# Designing a minibinder against a cyclic nucleotide-binding domain

The surface covered here belongs to a cyclic nucleotide-binding domain protein from Rhabditomorpha. It takes in a helical patch near the N-terminus, a stretch of strand and loop, and the C-terminal helix. Across it lies a 64-residue minibinder with three helices. All structures and binding outcomes below are computed, not measured.

Target sequence: MDPINDARFYESLIKPPRQRTQDDIRNIFDQLRLLDMFSNLYSGPLKAICANARYERHSGHHLLYREGQVATCWYILLSGSVLIENNICLPYGCFGKRNGMSCRRTQDCVLLQESEMIVVEQIIFYRRDNPVRVTLNDAIQDHI

Starting binder: SIDVDELSDDELLSFIAQNISFFLDNGLKESYEEFKEENPDYSKEEFKKFLAKFAKQIIKLFFQ

A model of the two together, with the target as the first chain:
Amino acid sequence: MDPINDARFYESLIKPPRQRTQDDIRNIFDQLRLLDMFSNLYSGPLKAICANARYERHSGHHLLYREGQVATCWYILLSGSVLIENNICLPYGCFGKRNGMSCRRTQDCVLLQESEMIVVEQIIFYRRDNPVRVTLNDAIQDHI
Amino acid sequence: SIDVDELSDDELLSFIAQNISFFLDNGLKESYEEFKEENPDYSKEEFKKFLAKFAKQIIKLFFQ
Repeated sequence: MDPINDARFYESLIKPPRQRTQDDIRNIFDQLRLLDMFSNLYSGPLKAICANARYERHSGHHLLYREGQVATCWYILLSGSVLIENNICLPYGCFGKRNGMSCRRTQDCVLLQESEMIVVEQIIFYRRDNPVRVTLNDAIQDHI
Repeated sequence: SIDVDELSDDELLSFIAQNISFFLDNGLKESYEEFKEENPDYSKEEFKKFLAKFAKQIIKLFFQ
């Protein structure tokens, strides 16, 4: 994967999510869709990342998170390098994802050099009790 | 916590139905258009599999 060096990508991604236009979302999308990690993803979910994910940049030796902290997000590394779980994460790897076993970080995460990253916030889903019986395919089709 | 790989297709569809606004806000219609373009004469079972796959993708990206 060649490095992302499109100025429009960074100009758009650096904006707070609430300030992004549809053109900003497209600028981010056009670059992220080229990453192997998104090769099997429908466009909808990827655009949701582009609309909502944040940009962060930190100096080398920065402690990104500590063991025991609640994991509220995961990351895609854009530049630099990150030490986590005795492994080095390089661009365009991702890290910090939950595995469903614990909501807390299991180790410290430290930047080995100045690094740029995408931050994807996690959302809590609630399961409802016993929904009204409906033919699920038909009900969902009516909404789209 | 949810292990999305243990959910059945019916459970995933129920999850979409219970949270339909979230899924619509996160690209359900757009992804359906892609599915339709690739599968113009899709069956009801193929639509169900599309919904299950879409739900898994959303859950893996955004669910805690």

Each step makes several substitutions in the best design so far and is compared with it, so individual effects can only be inferred.

## Helices 2 and 3 and the tail

Step 1 changes Phe47 to Ala, Phe50 to His and Phe63 to Met. These binder rings touch, respectively, the target's C-terminal helix, its Tyr42, and its Ile124 and Phe125. Computed binding goes down sharply, and no reliable complex emerges. Losing so much aromatic surface probably weakens several patches at once.

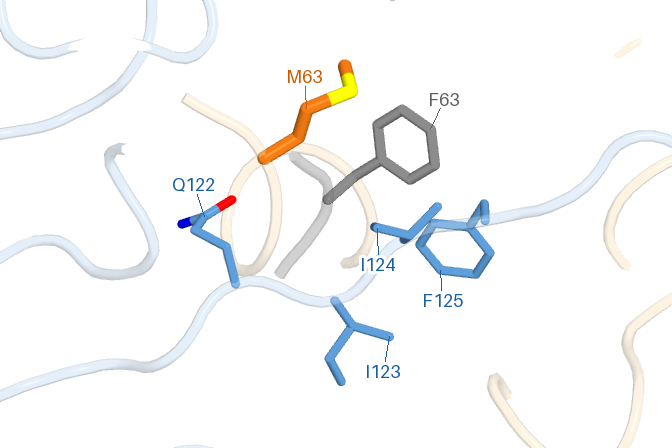
Binder Phe63 to Met near target Ile124 and Phe125, overlaid on the earlier pose, with the old side chain gray, the new one orange and target residues blue. In every panel, a dashed line is a polar contact in that particular model; the text counts only contacts that most of the models share.

Step 2 tries Ser31 to Tyr, Tyr32 to Leu and Leu61 to Asn. Ser31 meets target Tyr42, Tyr32 meets target Gln141 and Ile144, and Leu61 nestles among target Leu41, Pro45, Ile49 and Trp74. The set is predicted to be very harmful, leaving the binder's placement uncertain. A polar amide plausibly suits Leu61's greasy surroundings poorly.

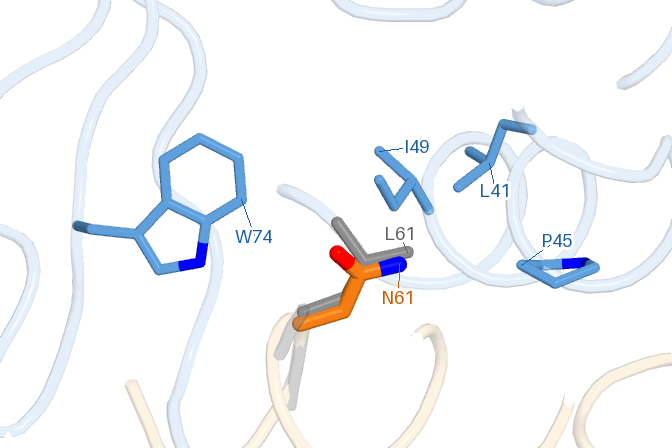
Binder Leu61 to Asn, overlaid on the earlier pose, beside target Leu41, Pro45, Ile49 and Trp74.

Step 3 brings Glu6 to Asp, Lys44 to Ser and Lys53 to Glu. Glu6 has no lasting partner, while the lysines touch target Asn137 and Tyr42, respectively. Predicted affinity decreases. Ser44 hydrogen-bonds to Asn137, but Glu53 only grazes Tyr42. Binder Glu34 also loses contact with that ring and the target's Ser43 backbone, which may contribute.

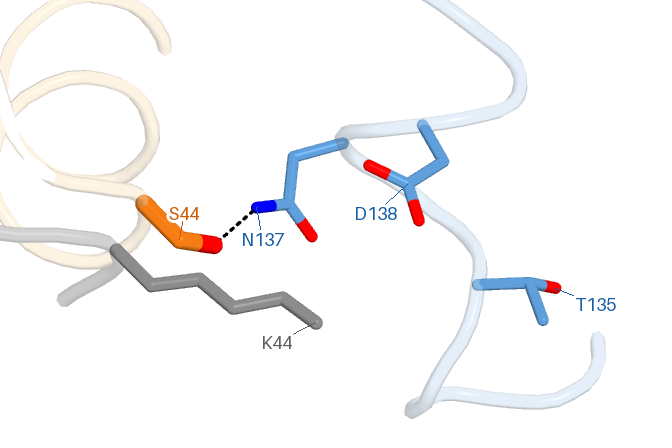
Binder Lys44 to Ser near target Thr135, Asn137 and Asp138.

## Helix 1 and the chain ends

Step 4, still on the starting design, changes Ser14 to Asp, Leu24 to Lys and Asn26 to Phe. Ser14 brushes target Pro131 and Leu136, Leu24 rests on target His143, and Asn26 touches target Ala48. This variant outperforms in silico and becomes the best design so far. Asp14 forms salt bridges with target Arg128 and Arg133, Lys24 keeps the His143 contact, and Phe26 covers target Pro45, Ala48 and Ile49. Both charge pairing and added nonpolar burial could explain the gain.

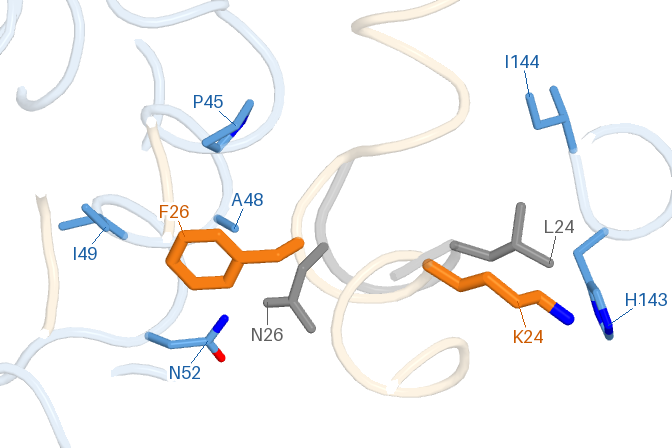
Binder Asn26 to Phe and Leu24 to Lys, with target Pro45, Ala48, Ile49 and His143.

Step 5 takes Ser1 to Phe, Phe15 to Met and Phe62 to Trp. Ser1 touches target Gly100, Phe15 target Phe125, and Phe62 target Trp74, Val120 and Ile123. The result is expected to be a weaker binder. Phe1 meets target Met101, and Met15 holds Phe125. Trp62 lies over target Pro45, Ala48 and Ile49, perhaps crowding binder Phe26, which loses Pro45.

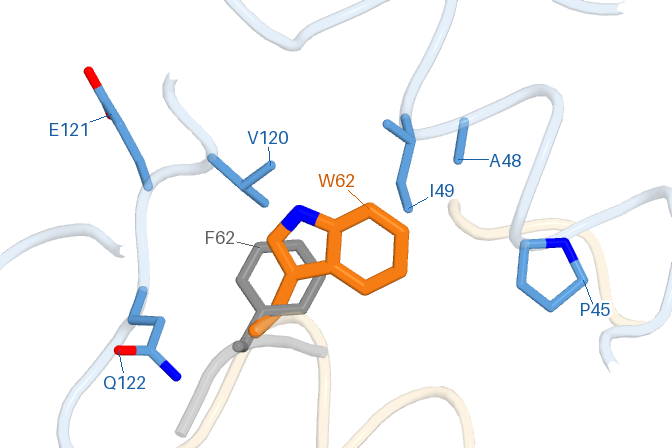
Binder Phe62 to Trp near target Pro45, Ala48, Ile49 and Val120, with the old binder overlaid on the new pose.

Step 6 substitutes Lys44 to His, Lys53 to Ile and Gln64 to Asn. Lys44 now skims target Asn137 and Asp138, Lys53 leans on target Tyr42, and Gln64 skims target Lys97. The changes are predicted to be harmless but bring no clear gain, so they are not kept. His44 and Ile53 make only light contact, while Asn64 hydrogen-bonds to target Lys97, Arg98 and Asn99. Such bonds at a chain end may merely replace bonds to water.

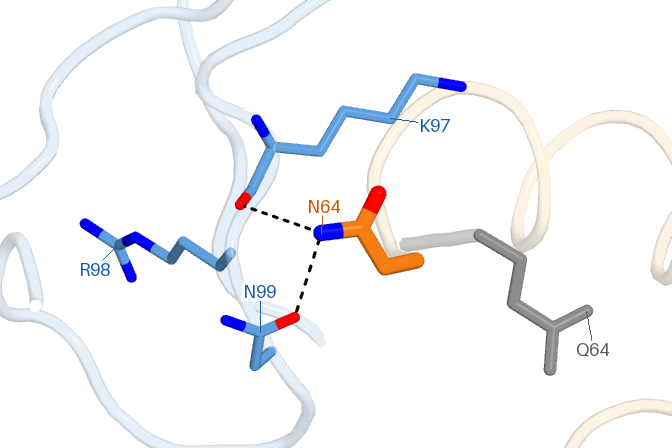
Binder Gln64 to Asn beside target Lys97, Arg98 and Asn99.

## Along the target's C-terminal helix

Step 7 combines Ile2 to Leu, Gln18 to Glu and Phe47 to Met. Ile2 grazes target Arg127, Gln18 lies against target Arg128, and Phe47 spans target Asn137, Gln141 and Ile144. The variant underperforms in silico. Glu18 adds contacts around the arginines, but Met47 hardly reaches Ile144, and binder Leu13 and Leu28 lose their hold on the same helix. The flat ring may help seat this side.

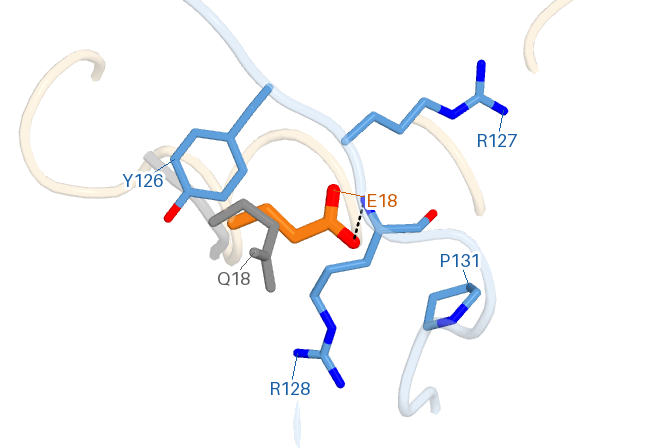
Binder Gln18 to Glu with target Tyr126, Arg127 and Arg128.

Step 8 changes Ile20 to Pro, Lys24 to Leu and Phe26 to Asn. The first two touch target His143, and Phe26 covers the target's Pro45 patch. Predicted affinity decreases steeply. The binder shifts, Pro20 and Leu24 find no stable partner, and Asn26 only skims the patch. Proline, lacking a backbone NH, probably disrupts helix 1.

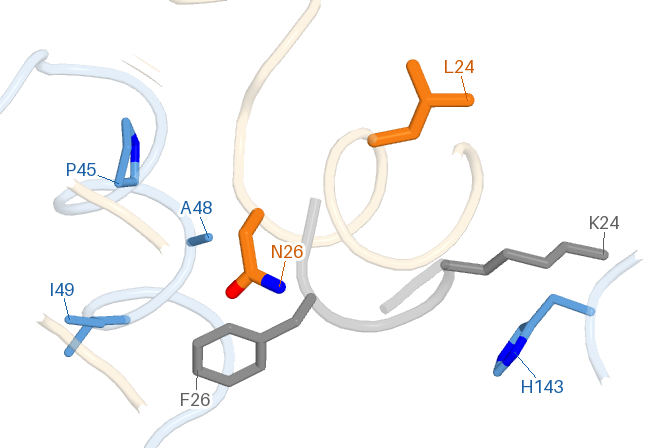
Binder Phe26 to Asn and Lys24 to Leu, with target Pro45, Ala48, Ile49 and His143.

Step 9 makes Ile16 to His, Leu61 to Phe and Phe62 to Leu. Ile16 touches target Ile140, Leu61 target Phe38, Ile49 and Trp74, and Phe62 target Trp74, Val120 and Ile123. Computed binding goes down a long way. Phe61 and Leu62 still reach Ile49, but the binder moves, and His16 and binder Leu13 both miss Ile140. That isoleucine likely needs nonpolar partners.

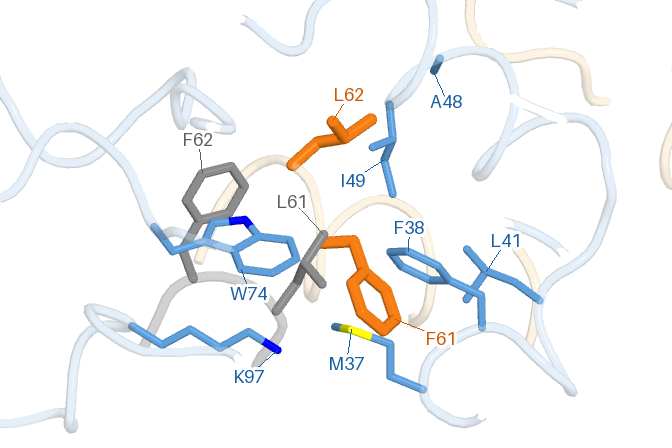
Binder Leu61 to Phe and Phe62 to Leu near target Phe38, Leu41, Ile49 and Trp74.

Step 10 tests Leu13 to Phe, Asn19 to Gln and Phe50 to Leu. Leu13 meets target Leu136, Asn137 and Ile140, Asn19 hydrogen-bonds to the target's Tyr126 backbone, and Phe50 touches target Tyr42. A far weaker binder is expected, with no dependable structure of the complex. These seemingly mild swaps may upset contacts that depend on exact size and reach.

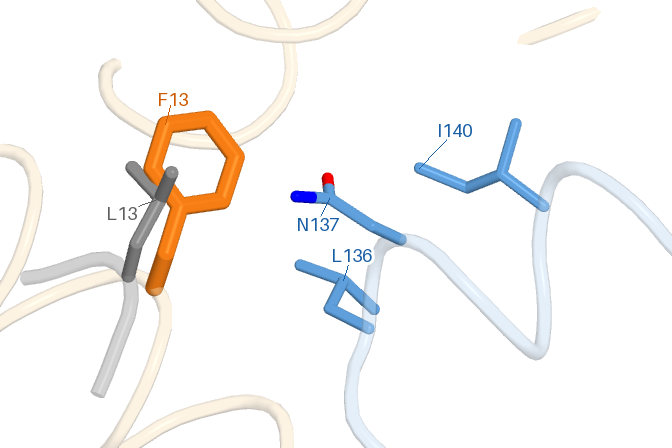
Binder Leu13 to Phe beside target Leu136, Asn137 and Ile140.

## Charged contacts and their neighbors

Step 11 changes Asp14 to Asn, Phe26 to Asn and Ser31 to Ala. Asp14 pairs with target Arg128 and Arg133, Phe26 covers the target's Pro45 patch, and Ser31 touches target Tyr42. The trio is predicted to be severely harmful, and the binder cannot be placed with confidence. Removing both the charge and the ring gained in step 4 is a likely cause.

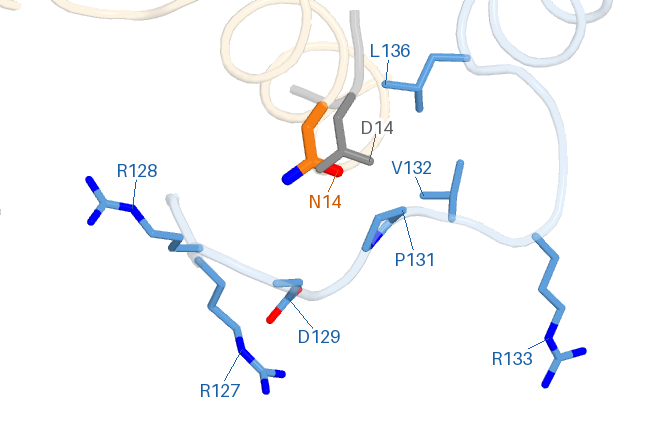
Binder Asp14 to Asn near target Arg128, Pro131, Arg133 and Leu136.

Step 12 brings Ser1 to Leu, Lys29 to Met and Glu34 to Tyr. Ser1 touches target Gly100, Lys29 target Ile144, and Glu34 lies against target Tyr42 while hydrogen-bonding to Ser43. The variant underperforms badly in silico. Leu1 makes only glancing contact, and Met29 and Tyr34 make none that lasts. The carboxylate's hydrogen bonds may be the costliest loss.

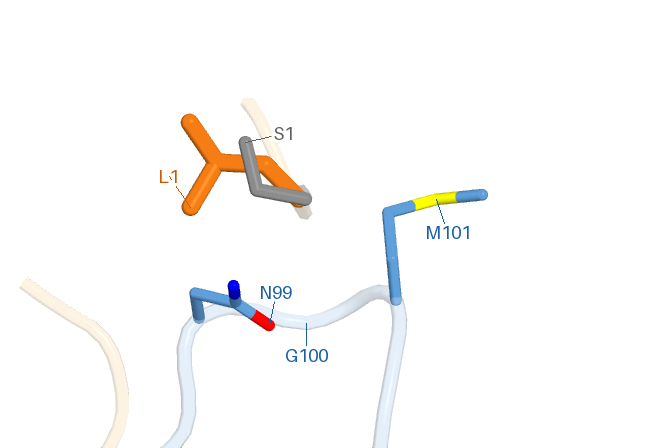
Binder Ser1 to Leu beside target Asn99, Gly100 and Met101.

Step 13 tries Leu7 to Met, Phe15 to Glu and Leu28 to His. These positions respectively graze target Arg127, rest on target Phe125 and touch target Ile144. Predicted affinity decreases greatly. The binder shifts, and none of the new residues holds a contact. Polar groups are probably poor partners for Phe125 and Ile144.

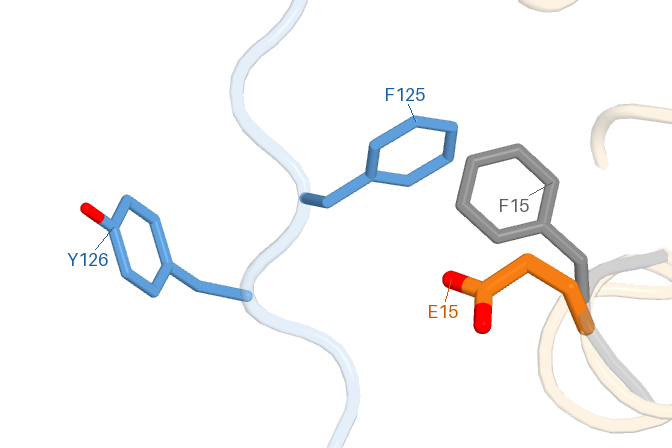
Binder Phe15 to Glu with target Phe125 and Tyr126.

Step 14 substitutes Glu30 to Gln, Lys44 to Tyr and Phe62 to Arg. Glu30 forms a salt bridge with target Lys47, Lys44 brushes target Asn137, and Phe62 sits against target Trp74, Val120 and Ile123. Computed binding goes down drastically, without a trustworthy pose. Gln cannot make the salt bridge, and Arg would put a charge among nonpolar residues, so either could be responsible.

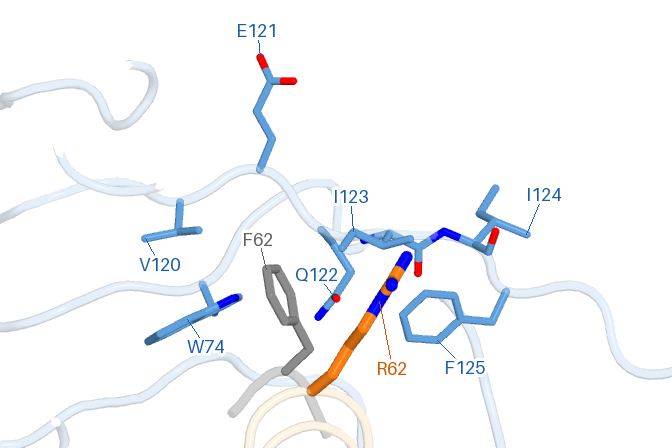
Binder Phe62 to Arg, overlaid on the earlier pose, near target Trp74, Val120 and Ile123.

## Around target Phe125 and Pro45

Step 15 changes Glu11 to Asp, Phe22 to Tyr and Phe63 to Tyr. Glu11 grazes target Arg127, Phe22 touches target Ile123 and Phe125, and Phe63 also meets Phe125. The set is predicted to be helpful and becomes the best design so far. Asp11 has no regular partner, and Tyr22 preserves its contacts. Tyr63 keeps Phe125, reaches target Arg98 and Gly100, and hydrogen-bonds to the target's Ile123 backbone. Adding a hydroxyl while keeping the ring is a plausible source of the gain.

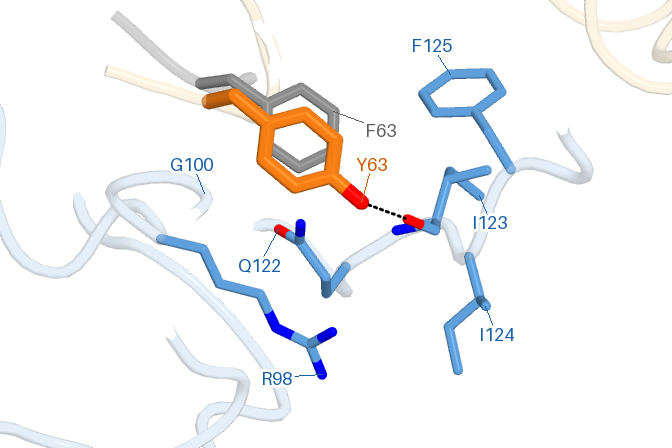
Binder Phe63 to Tyr with target Arg98, Gly100, Ile123 and Phe125.

Step 16 takes Phe26 to Leu, Gln57 to Lys and Ile58 to Trp. Phe26 now touches target Pro45, Ala48 and Ile123, Gln57 hydrogen-bonds to the target backbone at Asn40 and Tyr42, and Ile58 meets target Pro45 and Phe125. This is expected to be a much weaker binder, and its pose is unresolved. Leu may underfill the site while Trp crowds it, and the Lys side chain cannot accept hydrogen bonds as Gln does.

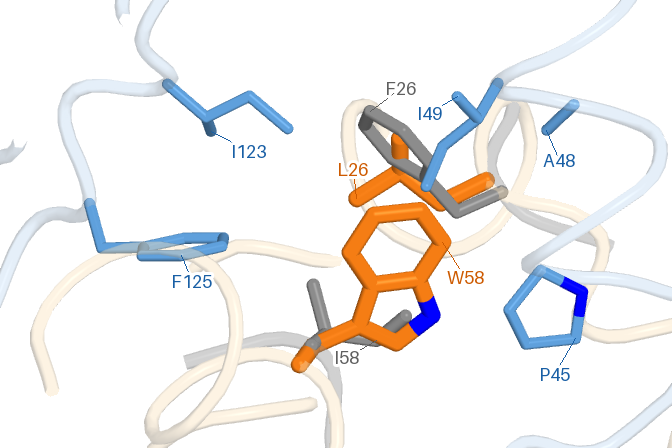
Binder Phe26 to Leu and Ile58 to Trp near target Pro45, Ala48, Ile123 and Phe125.

Step 17 combines Ile20 to Leu, Lys48 to His and Phe54 to Arg. Ile20 touches target His143, Lys48 skims target Asn137, and Phe54 rests on target Pro45. Predicted affinity decreases sharply. Leu20 moves to target Ala139, His48 hydrogen-bonds to Asn137, and Arg54 reaches Pro45 and target Tyr42. Meanwhile binder Leu13 and Asn19 lose target Ile140 and Phe125, suggesting that helix 1 sits less well.

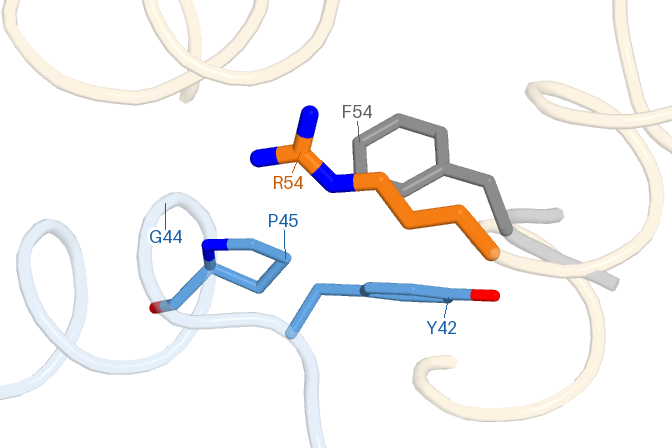
Binder Phe54 to Arg with target Tyr42, Gly44 and Pro45.

## What this target wants

The best design overall comes from step 15 and retains the substitutions of step 4. It far outperforms the start in silico, with a confidently modelled interface.

Final binder: SIDVDELSDDDLLDFIAQNISYFKDFGLKESYEEFKEENPDYSKEEFKKFLAKFAKQIIKLFYQ

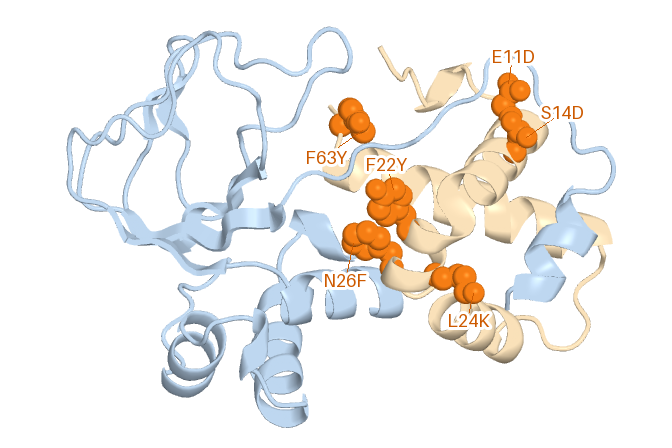
The final complex, with the target pale blue, the binder pale orange and side chains that differ from the start as orange spheres.

The predictions favor nonpolar cover for three target patches. Around Pro45, Ala48 and Ile49, the binder supplies Phe26, Phe54, Ile58 and Leu61. Against target Ile123 and Phe125, it places rings at 15, 22, 62 and 63, with Tyr63 adding a backbone hydrogen bond. On the target's C-terminal helix, it uses Leu13, Ile16, Ile20, Leu28 and Phe47.

Around these patches, the predictions favor binder Glu30 opposite target Lys47, Phe50 on target Tyr42, and Asn19, Glu34 and Gln57 bonding to the target backbone. Asp14 also belongs to the favored set, though its salt bridges do not persist in the final model.

They disfavor charged or polar replacements in the nonpolar patches, proline within helix 1, and changes in the size of closely fitted side chains. Since substitutions always came in groups, these preferences are inferences at any single position.